The target is a bacterial stress-response A/B barrel domain-containing protein, or possibly one domain of it. Its site combines a helical stretch, a neighboring strand surface and nearby loops.

Target: MMKEYIFLFALLLAGHNGFAQKATLAPGAIIHQVFFWLEHPDAMEDKAALKEGLETLNGISEVEMLVLGEPASTMVREVVVSDWDVSEIMFFGSVEDQDIYQNHPLHQAFIKEYGQLWNKVVVFDICVD

Starting antibody Fv: VH: QVQLVQSGAEVKKPGASVKVSCKASGYTFTDQFLNWVRQAPGQGLEWMGDINPYNGKTQYDKKFQGRVTMTRDTSISTAYMELSRLRSDDTAVYYCARIVYGPDHRGTMDVWGQGTTVTVSS VL: DIQMTQSPSFLSASVGDRVTITCRASQGINYFLAWYQQKPEKAPKRLIYAASSLQSGVPSRFSGSGSGTEFTLTISSLQPEDFATYYCQQTWSSLWTFGQGTKLEIK

Modelled complex:
Amino acid sequence: MMKEYIFLFALLLAGHNGFAQKATLAPGAIIHQVFFWLEHPDAMEDKAALKEGLETLNGISEVEMLVLGEPASTMVREVVVSDWDVSEIMFFGSVEDQDIYQNHPLHQAFIKEYGQLWNKVVVFDICVD
Amino acid sequence: QVQLVQSGAEVKKPGASVKVSCKASGYTFTDQFLNWVRQAPGQGLEWMGDINPYNGKTQYDKKFQGRVTMTRDTSISTAYMELSRLRSDDTAVYYCARIVYGPDHRGTMDVWGQGTTVTVSS
Amino acid sequence: DIQMTQSPSFLSASVGDRVTITCRASQGINYFLAWYQQKPEKAPKRLIYAASSLQSGVPSRFSGSGSGTEFTLTISSLQPEDFATYYCQQTWSSLWTFGQGTKLEIK
Repeated sequence: MMKEYIFLFALLLAGHNGFAQKATLAPGAIIHQVFFWLEHPDAMEDKAALKEGLETLNGISEVEMLVLGEPASTMVREVVVSDWDVSEIMFFGSVEDQDIYQNHPLHQAFIKEYGQLWNKVVVFDICVD
Repeated sequence: QVQLVQSGAEVKKPGASVKVSCKASGYTFTDQFLNWVRQAPGQGLEWMGDINPYNGKTQYDKKFQGRVTMTRDTSISTAYMELSRLRSDDTAVYYCARIVYGPDHRGTMDVWGQGTTVTVSS
Repeated sequence: DIQMTQSPSFLSASVGDRVTITCRASQGINYFLAWYQQKPEKAPKRLIYAASSLQSGVPSRFSGSGSGTEFTLTISSLQPEDFATYYCQQTWSSLWTFGQGTKLEIK
């Protein structure tokens, strides 16, 4: 909830200045990008369950924003990786905040409870300039 | 630096109960799950159950359901395993171990206590 | 419950030998398997997680492979400190199970 309002709030404010809608992230912030391949990619219930489990991670105060997604219906191109099933994009104020998140008991419980839904995960961590 | 230190050896009679303690140090006790694994003489490892020290929630293997109770005291960073109605085949070394969950491997045990020998004999 | 079966139960080998220990799961567990080393009167130590990922600080002569139902631990050139008992553990289900162990003895 708060994650969506942060992006929507920034979009509304930027719209007054004639520009959508740019996220304002301080240098040193972390964008934590996770892409999941489901064990059963065609099971709509499993996809919904993974997204429900990921939403519980909003209970961790260091998570400044959470955005969930699926592969976009953009044009097929060789450089577009689109064989994953669910994406998790998280924002942290620092590496230290991400470390707290990674060790948080809610994060550990999420993996214990939902980990059987995926068979592969890829992570990109970006430090904002 | 991370350590799990267990209570000392116990000798019990059949029908009694035993309570083994596991004191954690070098990390935030409530951040990681703990579990208990036993090993009978000359035998392999047998998983008994786990506890989430954050909220006290437990999960037990069905072999021990009804006889095992796992608890913790967060004020002294200590987990406990109590096994009741002991029988001679409960003679074993009992280990506590910290669980590390990761999205690429789920749960594995990275730090183990030194073990507690429990002998059940008449 | 997921049954884990190791073979062989006992293995006798010499320093410098290459050894292979196998572990079979009663159902598919993808790559969610760990290997542990246990020396006499000591607690187990994690060697490998996710079937093939080497734990930091573990010598590179140890390697793991496999997926689905069949997994292998390989020690490429045995050292004196490698004589121990080895266990696999499935990490697929939160109701964890271990293989029965493989005791590796000096020949």

Binder residues carry HC (heavy chain) or LC (light chain), unprefixed residues belong to the target, and numbering is sequential along each chain. All structures and binding effects are computed, not measured, and may be mistaken. Each mutant is built on and compared with the reference, the best design so far.

## Mutant 1: HC T30D + HC D104Y

HC Thr30 in CDR-H1 grazes Pro105, and HC Asp104 in CDR-H3 grazes Val121. With both swapped, predicted affinity is much lower, and the starting design remains the reference. No reliable complex emerges, so contacts cannot show which swap is responsible.

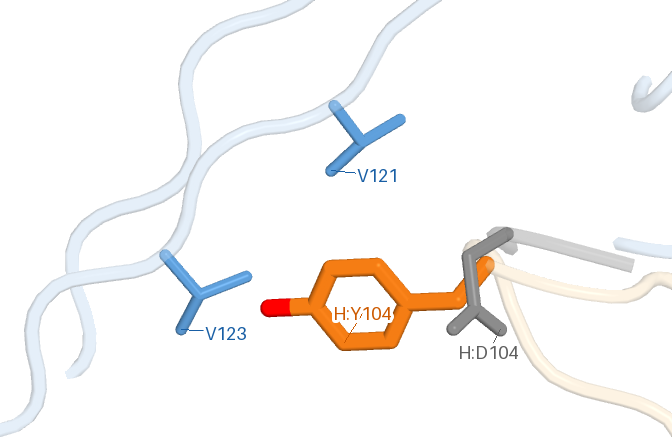
HC D104Y near Val121 and Val123, with the old side chain gray, the new one orange and target residues blue. Here and below, any dashes link polar atoms that lie close in one sampled model; the text counts only contacts that most of the models share.

## Mutant 2: HC F33I + HC D50R + HC R106N

HC Phe33 lies against Gln108, Ala109 and Lys112, and HC Asp50 forms a salt bridge with Lys112. HC Arg106 hydrogen-bonds to the backbones of Gly115 and Trp118 and touches Gln116.

The calculation strongly disfavors this mutant, and it is dropped. Its pose is uncertain, but placing a positive charge beside Lys112 is one plausible cause.

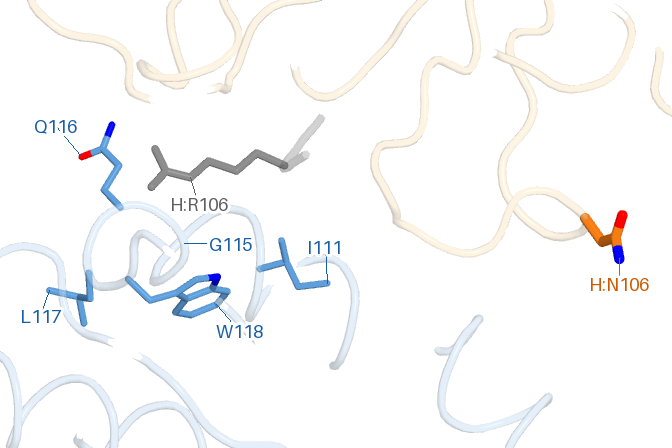
HC R106N, laid onto the reference pose, near Gly115, Gln116 and Trp118.

## Mutant 3: HC Q59S + HC D104S

HC Gln59 just reaches Lys112, as HC Asp104 does Val121. Shortening both to serine is predicted to weaken binding, so the reference stands. The model cannot place this mutant confidently, and such light original contacts do not explain the loss.

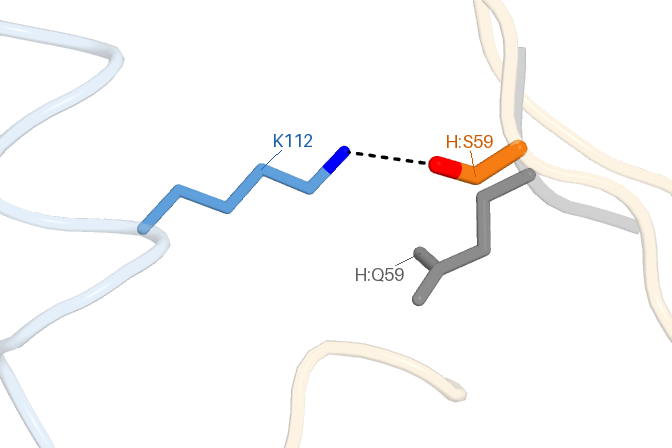
HC Q59S beside Lys112.

## Mutant 4: HC R106I + LC Y31K

Both original side chains hydrogen-bond to target backbone: HC Arg106 at Gly115 and Trp118, LC Tyr31 at Asn119. Predicted affinity is about the same, and neither swap is kept.

HC Ile106 rests against Ile111, Gly115 and Trp118, while LC Lys31 finds no lasting partner. Elsewhere, HC Gln59 gains a hydrogen bond to Lys112 and LC Asn30 meets Asn119. These gains may offset the lost bonds.

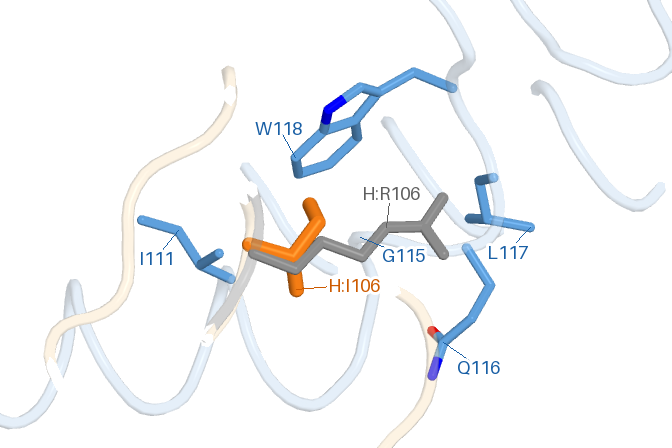
HC R106I near Ile111, Gly115 and Trp118.

## Mutant 5: HC Q59L + LC N30R + LC S94K

LC Ser94 contacts Lys112, which HC Gln59 only brushes, and LC Asn30 skims Glu39 and Asn119. The mutant is far inferior by the score and is set aside. It has no dependable pose, though repulsion between LC Lys94 and Lys112 could contribute.

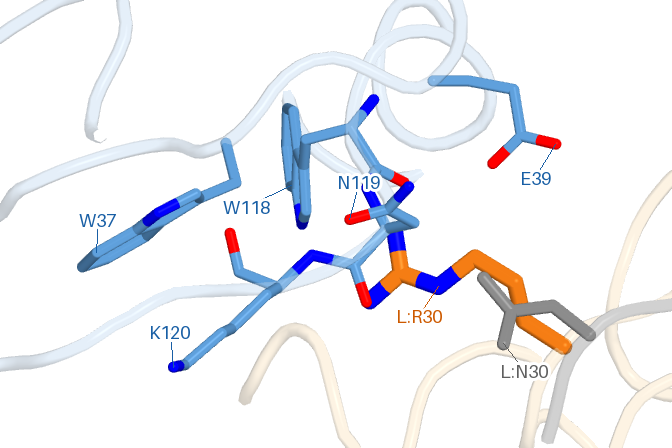
LC N30R, laid onto the reference pose, near Glu39, Asn119 and Lys120.

## Mutant 6: HC D31Y + HC F33Y

HC Asp31 sits at the fringe of Asn103, Pro105 and Gln108, while HC Phe33 covers Gln108, Ala109 and Lys112. The modelled interaction is essentially unchanged, so the reference stays.

HC Tyr31 leans on Asn103 and Pro105, apparently to little effect. HC Tyr33 keeps the same partners, suggesting that either aromatic ring fits there.

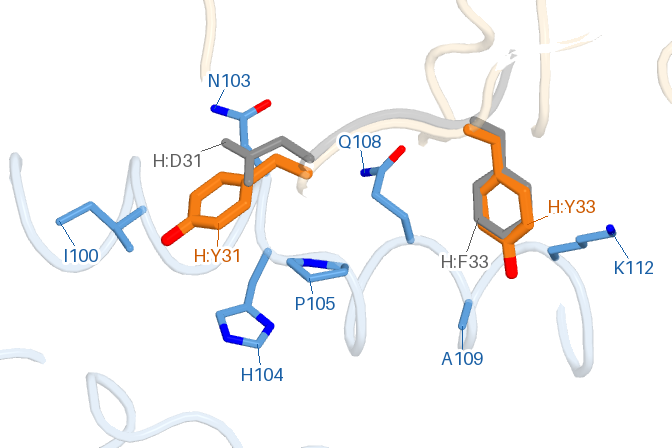
HC D31Y + HC F33Y along Asn103, Pro105, Gln108, Ala109 and Lys112.

## Mutant 7: HC P103I

HC Pro103 in CDR-H3 touches Trp118 and Val121, and its backbone hydrogen-bonds to Trp118. Isoleucine here is predicted to strengthen binding, and this mutant becomes the reference.

HC Ile103 preserves those interactions and also reaches Val34 and Ile111. Its branched hydrocarbon side chain probably fills this hydrophobic patch more completely than the compact proline ring. As the only swap, it can take the credit.

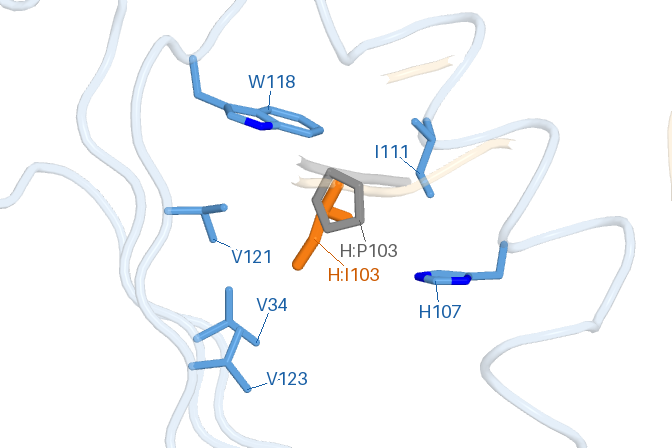
HC P103I among Val34, Ile111, Trp118 and Val121.

## Mutant 8: HC Y101E + HC G102R + LC S94D

HC Tyr101 spans Gln108, Ile111 and Lys112, with a backbone hydrogen bond to Gln108. HC Gly102 grazes Ile111, and LC Ser94 contacts Lys112. The modelled interaction gets much weaker, and the swaps are discarded.

HC Glu101 and LC Asp94 retain the old partners, and HC Arg102 hydrogen-bonds to Asn103. Their neighbors shift, however: despite some new contacts, HC Ile103 loses Ile111, HC Phe33 loses Ala109 and HC Arg106 loses its bond to Trp118. Partly burying new charges, especially beside Ile111, may be costly.

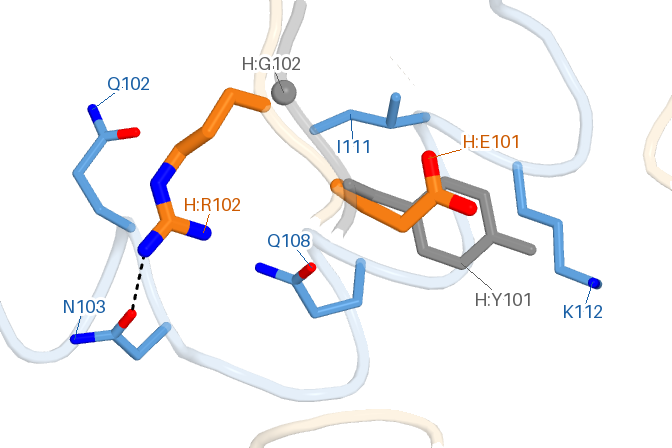
HC Y101E + HC G102R near Asn103, Gln108, Ile111 and Lys112.

## Mutant 9: HC D31Y

In the current reference, HC Asp31 rests on Asn103. Tyrosine leaves predicted affinity about level and is not adopted. The ring contacts Pro105 instead, seemingly trading one peripheral contact for another.

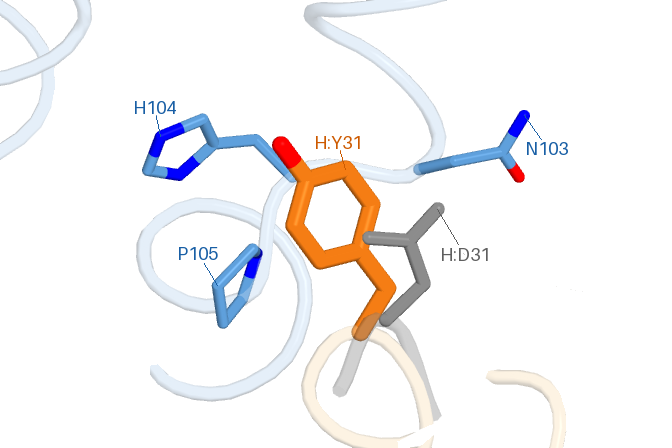
HC D31Y beside Asn103, His104 and Pro105.

## Mutant 10: HC D31N + LC F32Y

HC Asp31 contacts Asn103, whereas LC Phe32 has no consistent target partner. This pair is favored by the calculation and joins the reference.

HC Asn31 only skims Asn103, Pro105 and Gln108, and LC Tyr32 just reaches Trp118, Asn119 and Lys120. These faint contacts do not explain the gain or reveal which swap supplies it.

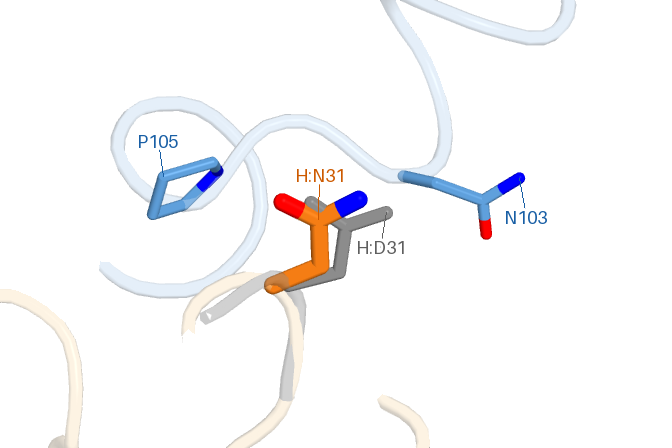
HC D31N beside Asn103 and Pro105.

## Mutant 11: HC Q32F + HC N52F + LC N30Y

HC Gln32 hydrogen-bonds to Asn103, HC Asn52 brushes Ala109, and LC Asn30 hydrogen-bonds to the Asn119 backbone. With aromatics in their places, predicted affinity is higher, and all three carry forward.

HC Phe32 lies against Asn103 and Gln108, and HC Phe52 against Pro105 and Ala109. LC Tyr30 both touches and hydrogen-bonds to Glu39 and Asn119, while HC Asn31 settles onto Pro105. Broader coverage at both ends of the site probably helps, though the individual contributions are unresolved.

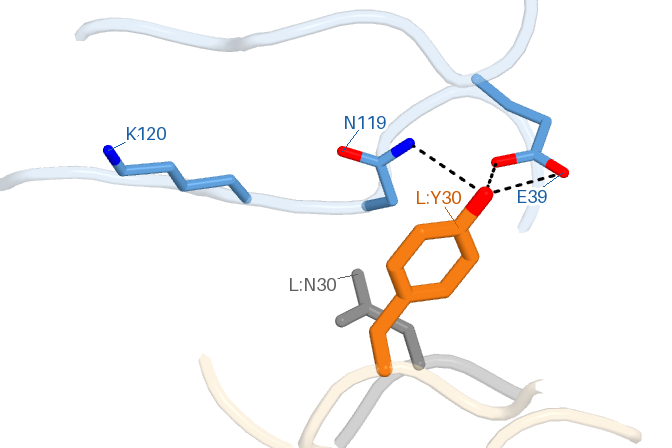
LC N30Y near Glu39, Asn119 and Lys120.

## Mutant 12: HC G102Y + LC S53T

HC Gly102 makes only glancing contact with Ile111, and LC Ser53 in CDR-L2 makes no stable contact. The mutant is superior by the score and takes over as the reference.

HC Tyr102 reaches Gln102, while LC Thr53 still lacks a partner. LC Ser94 gains contact with Lys112, and HC Tyr101 gives up its packing against Gln108. The new ring seems the likelier contributor, but it is not tested alone.

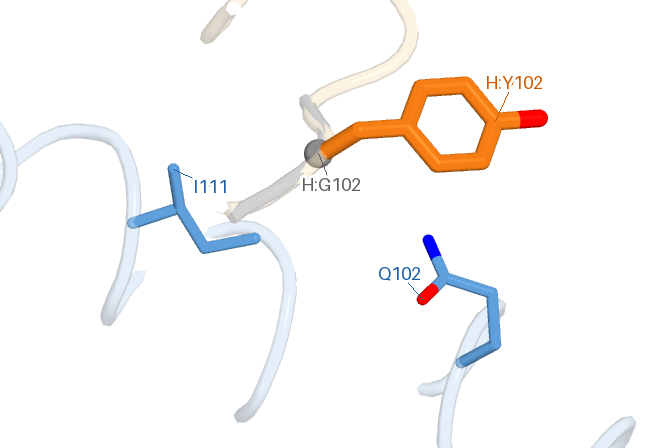
HC G102Y near Gln102 and Ile111.

## Mutant 13: HC Y101D + HC D104V + LC S94Y

HC Tyr101 covers Ile111 and Lys112 and bonds through its backbone to Gln102 and Gln108. HC Asp104 grazes Val121, and LC Ser94 touches Lys112. Together the swaps are predicted to weaken binding greatly, so none is kept.

HC Val104 meets Val121 and LC Tyr94 stays on Lys112, but HC Asp101 loses Lys112 and the Gln102 bond, and several neighboring contacts shift. As in mutant 8, replacing a ring with an acid beside Ile111 is a reasonable suspect.

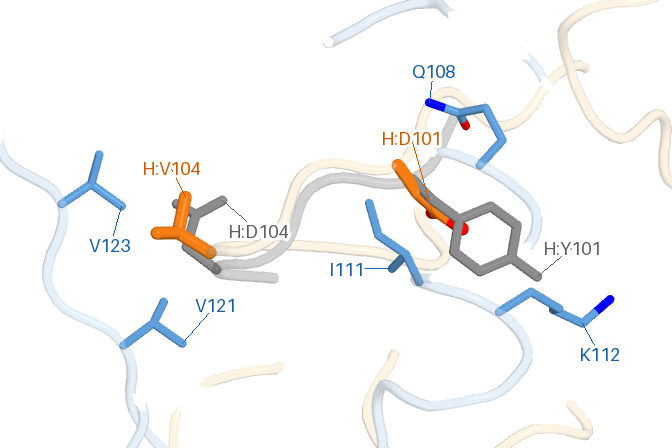
HC Y101D + HC D104V near Gln108, Ile111, Lys112 and Val121.

## Mutant 14: HC F32M + LC S93N

HC Phe32 contacts Asn103 and Gln108, and LC Ser93 brushes Gln116. The calculation has no clear preference, leaving the reference in place.

HC Met32 keeps both partners, suggesting that a ring is not essential there. LC Asn93 picks up Gln116 as LC Trp92 loses it, and HC Tyr101 regains packing against Gln108, so the changes may cancel.

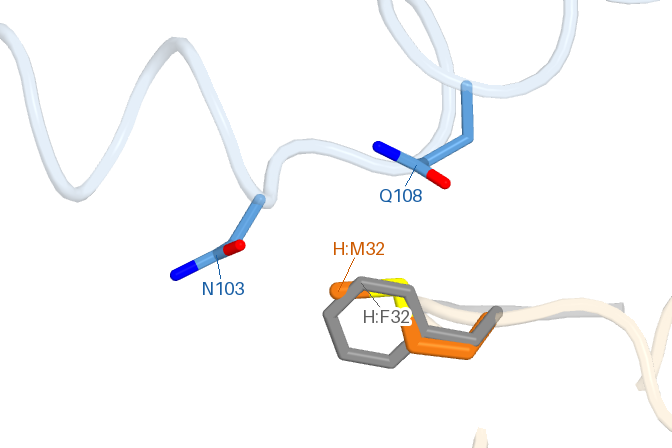
HC F32M beside Asn103 and Gln108.

## What the target wants

Mutant 12 is the best design overall, with much higher predicted affinity than the start. It carries HC D31N + HC Q32F + HC N52F + HC G102Y + HC P103I + LC N30Y + LC F32Y + LC S53T.

Final design: VH: QVQLVQSGAEVKKPGASVKVSCKASGYTFTNFFLNWVRQAPGQGLEWMGDIFPYNGKTQYDKKFQGRVTMTRDTSISTAYMELSRLRSDDTAVYYCARIVYYIDHRGTMDVWGQGTTVTVSS VL: DIQMTQSPSFLSASVGDRVTITCRASQGIYYYLAWYQQKPEKAPKRLIYAASTLQSGVPSRFSGSGSGTEFTLTISSLQPEDFATYYCQQTWSSLWTFGQGTKLEIK

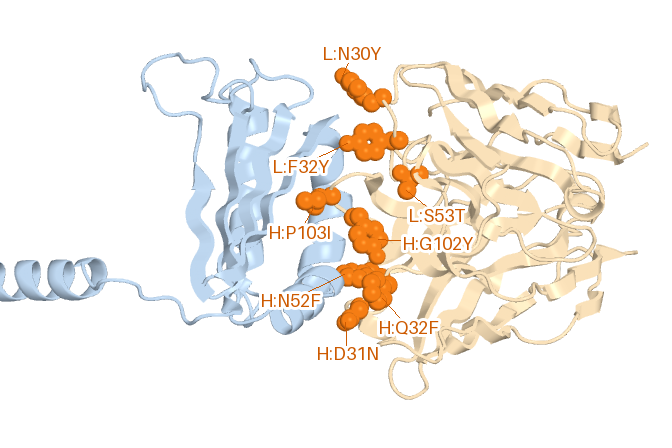
The final complex, with the target pale blue, the binder pale orange and side chains that differ from the start as orange spheres.

The predictions favor a branched hydrophobic side chain at HC 103 against Val34, Ile111, Trp118 and Val121, the only gain traced to a single swap. Along the helical stretch they favor aromatics at HC 33, 52, 101 and 102, with phenylalanine or methionine at HC 32. HC Tyr54 and LC Trp92 also line the interface but are never varied.

Polar contacts complete the favored design: HC Asp50 pairs with Lys112, and LC Tyr30 hydrogen-bonds to Glu39 and Asn119. HC Arg106 bonds to target backbone, although hydrophobic packing may substitute there.

The calculation disfavors mutants that put positive charge near Lys112, place an acid at HC 101 or replace HC Asp104, despite that residue's slight contact. Each of these warnings comes from combined swaps and remains an inference.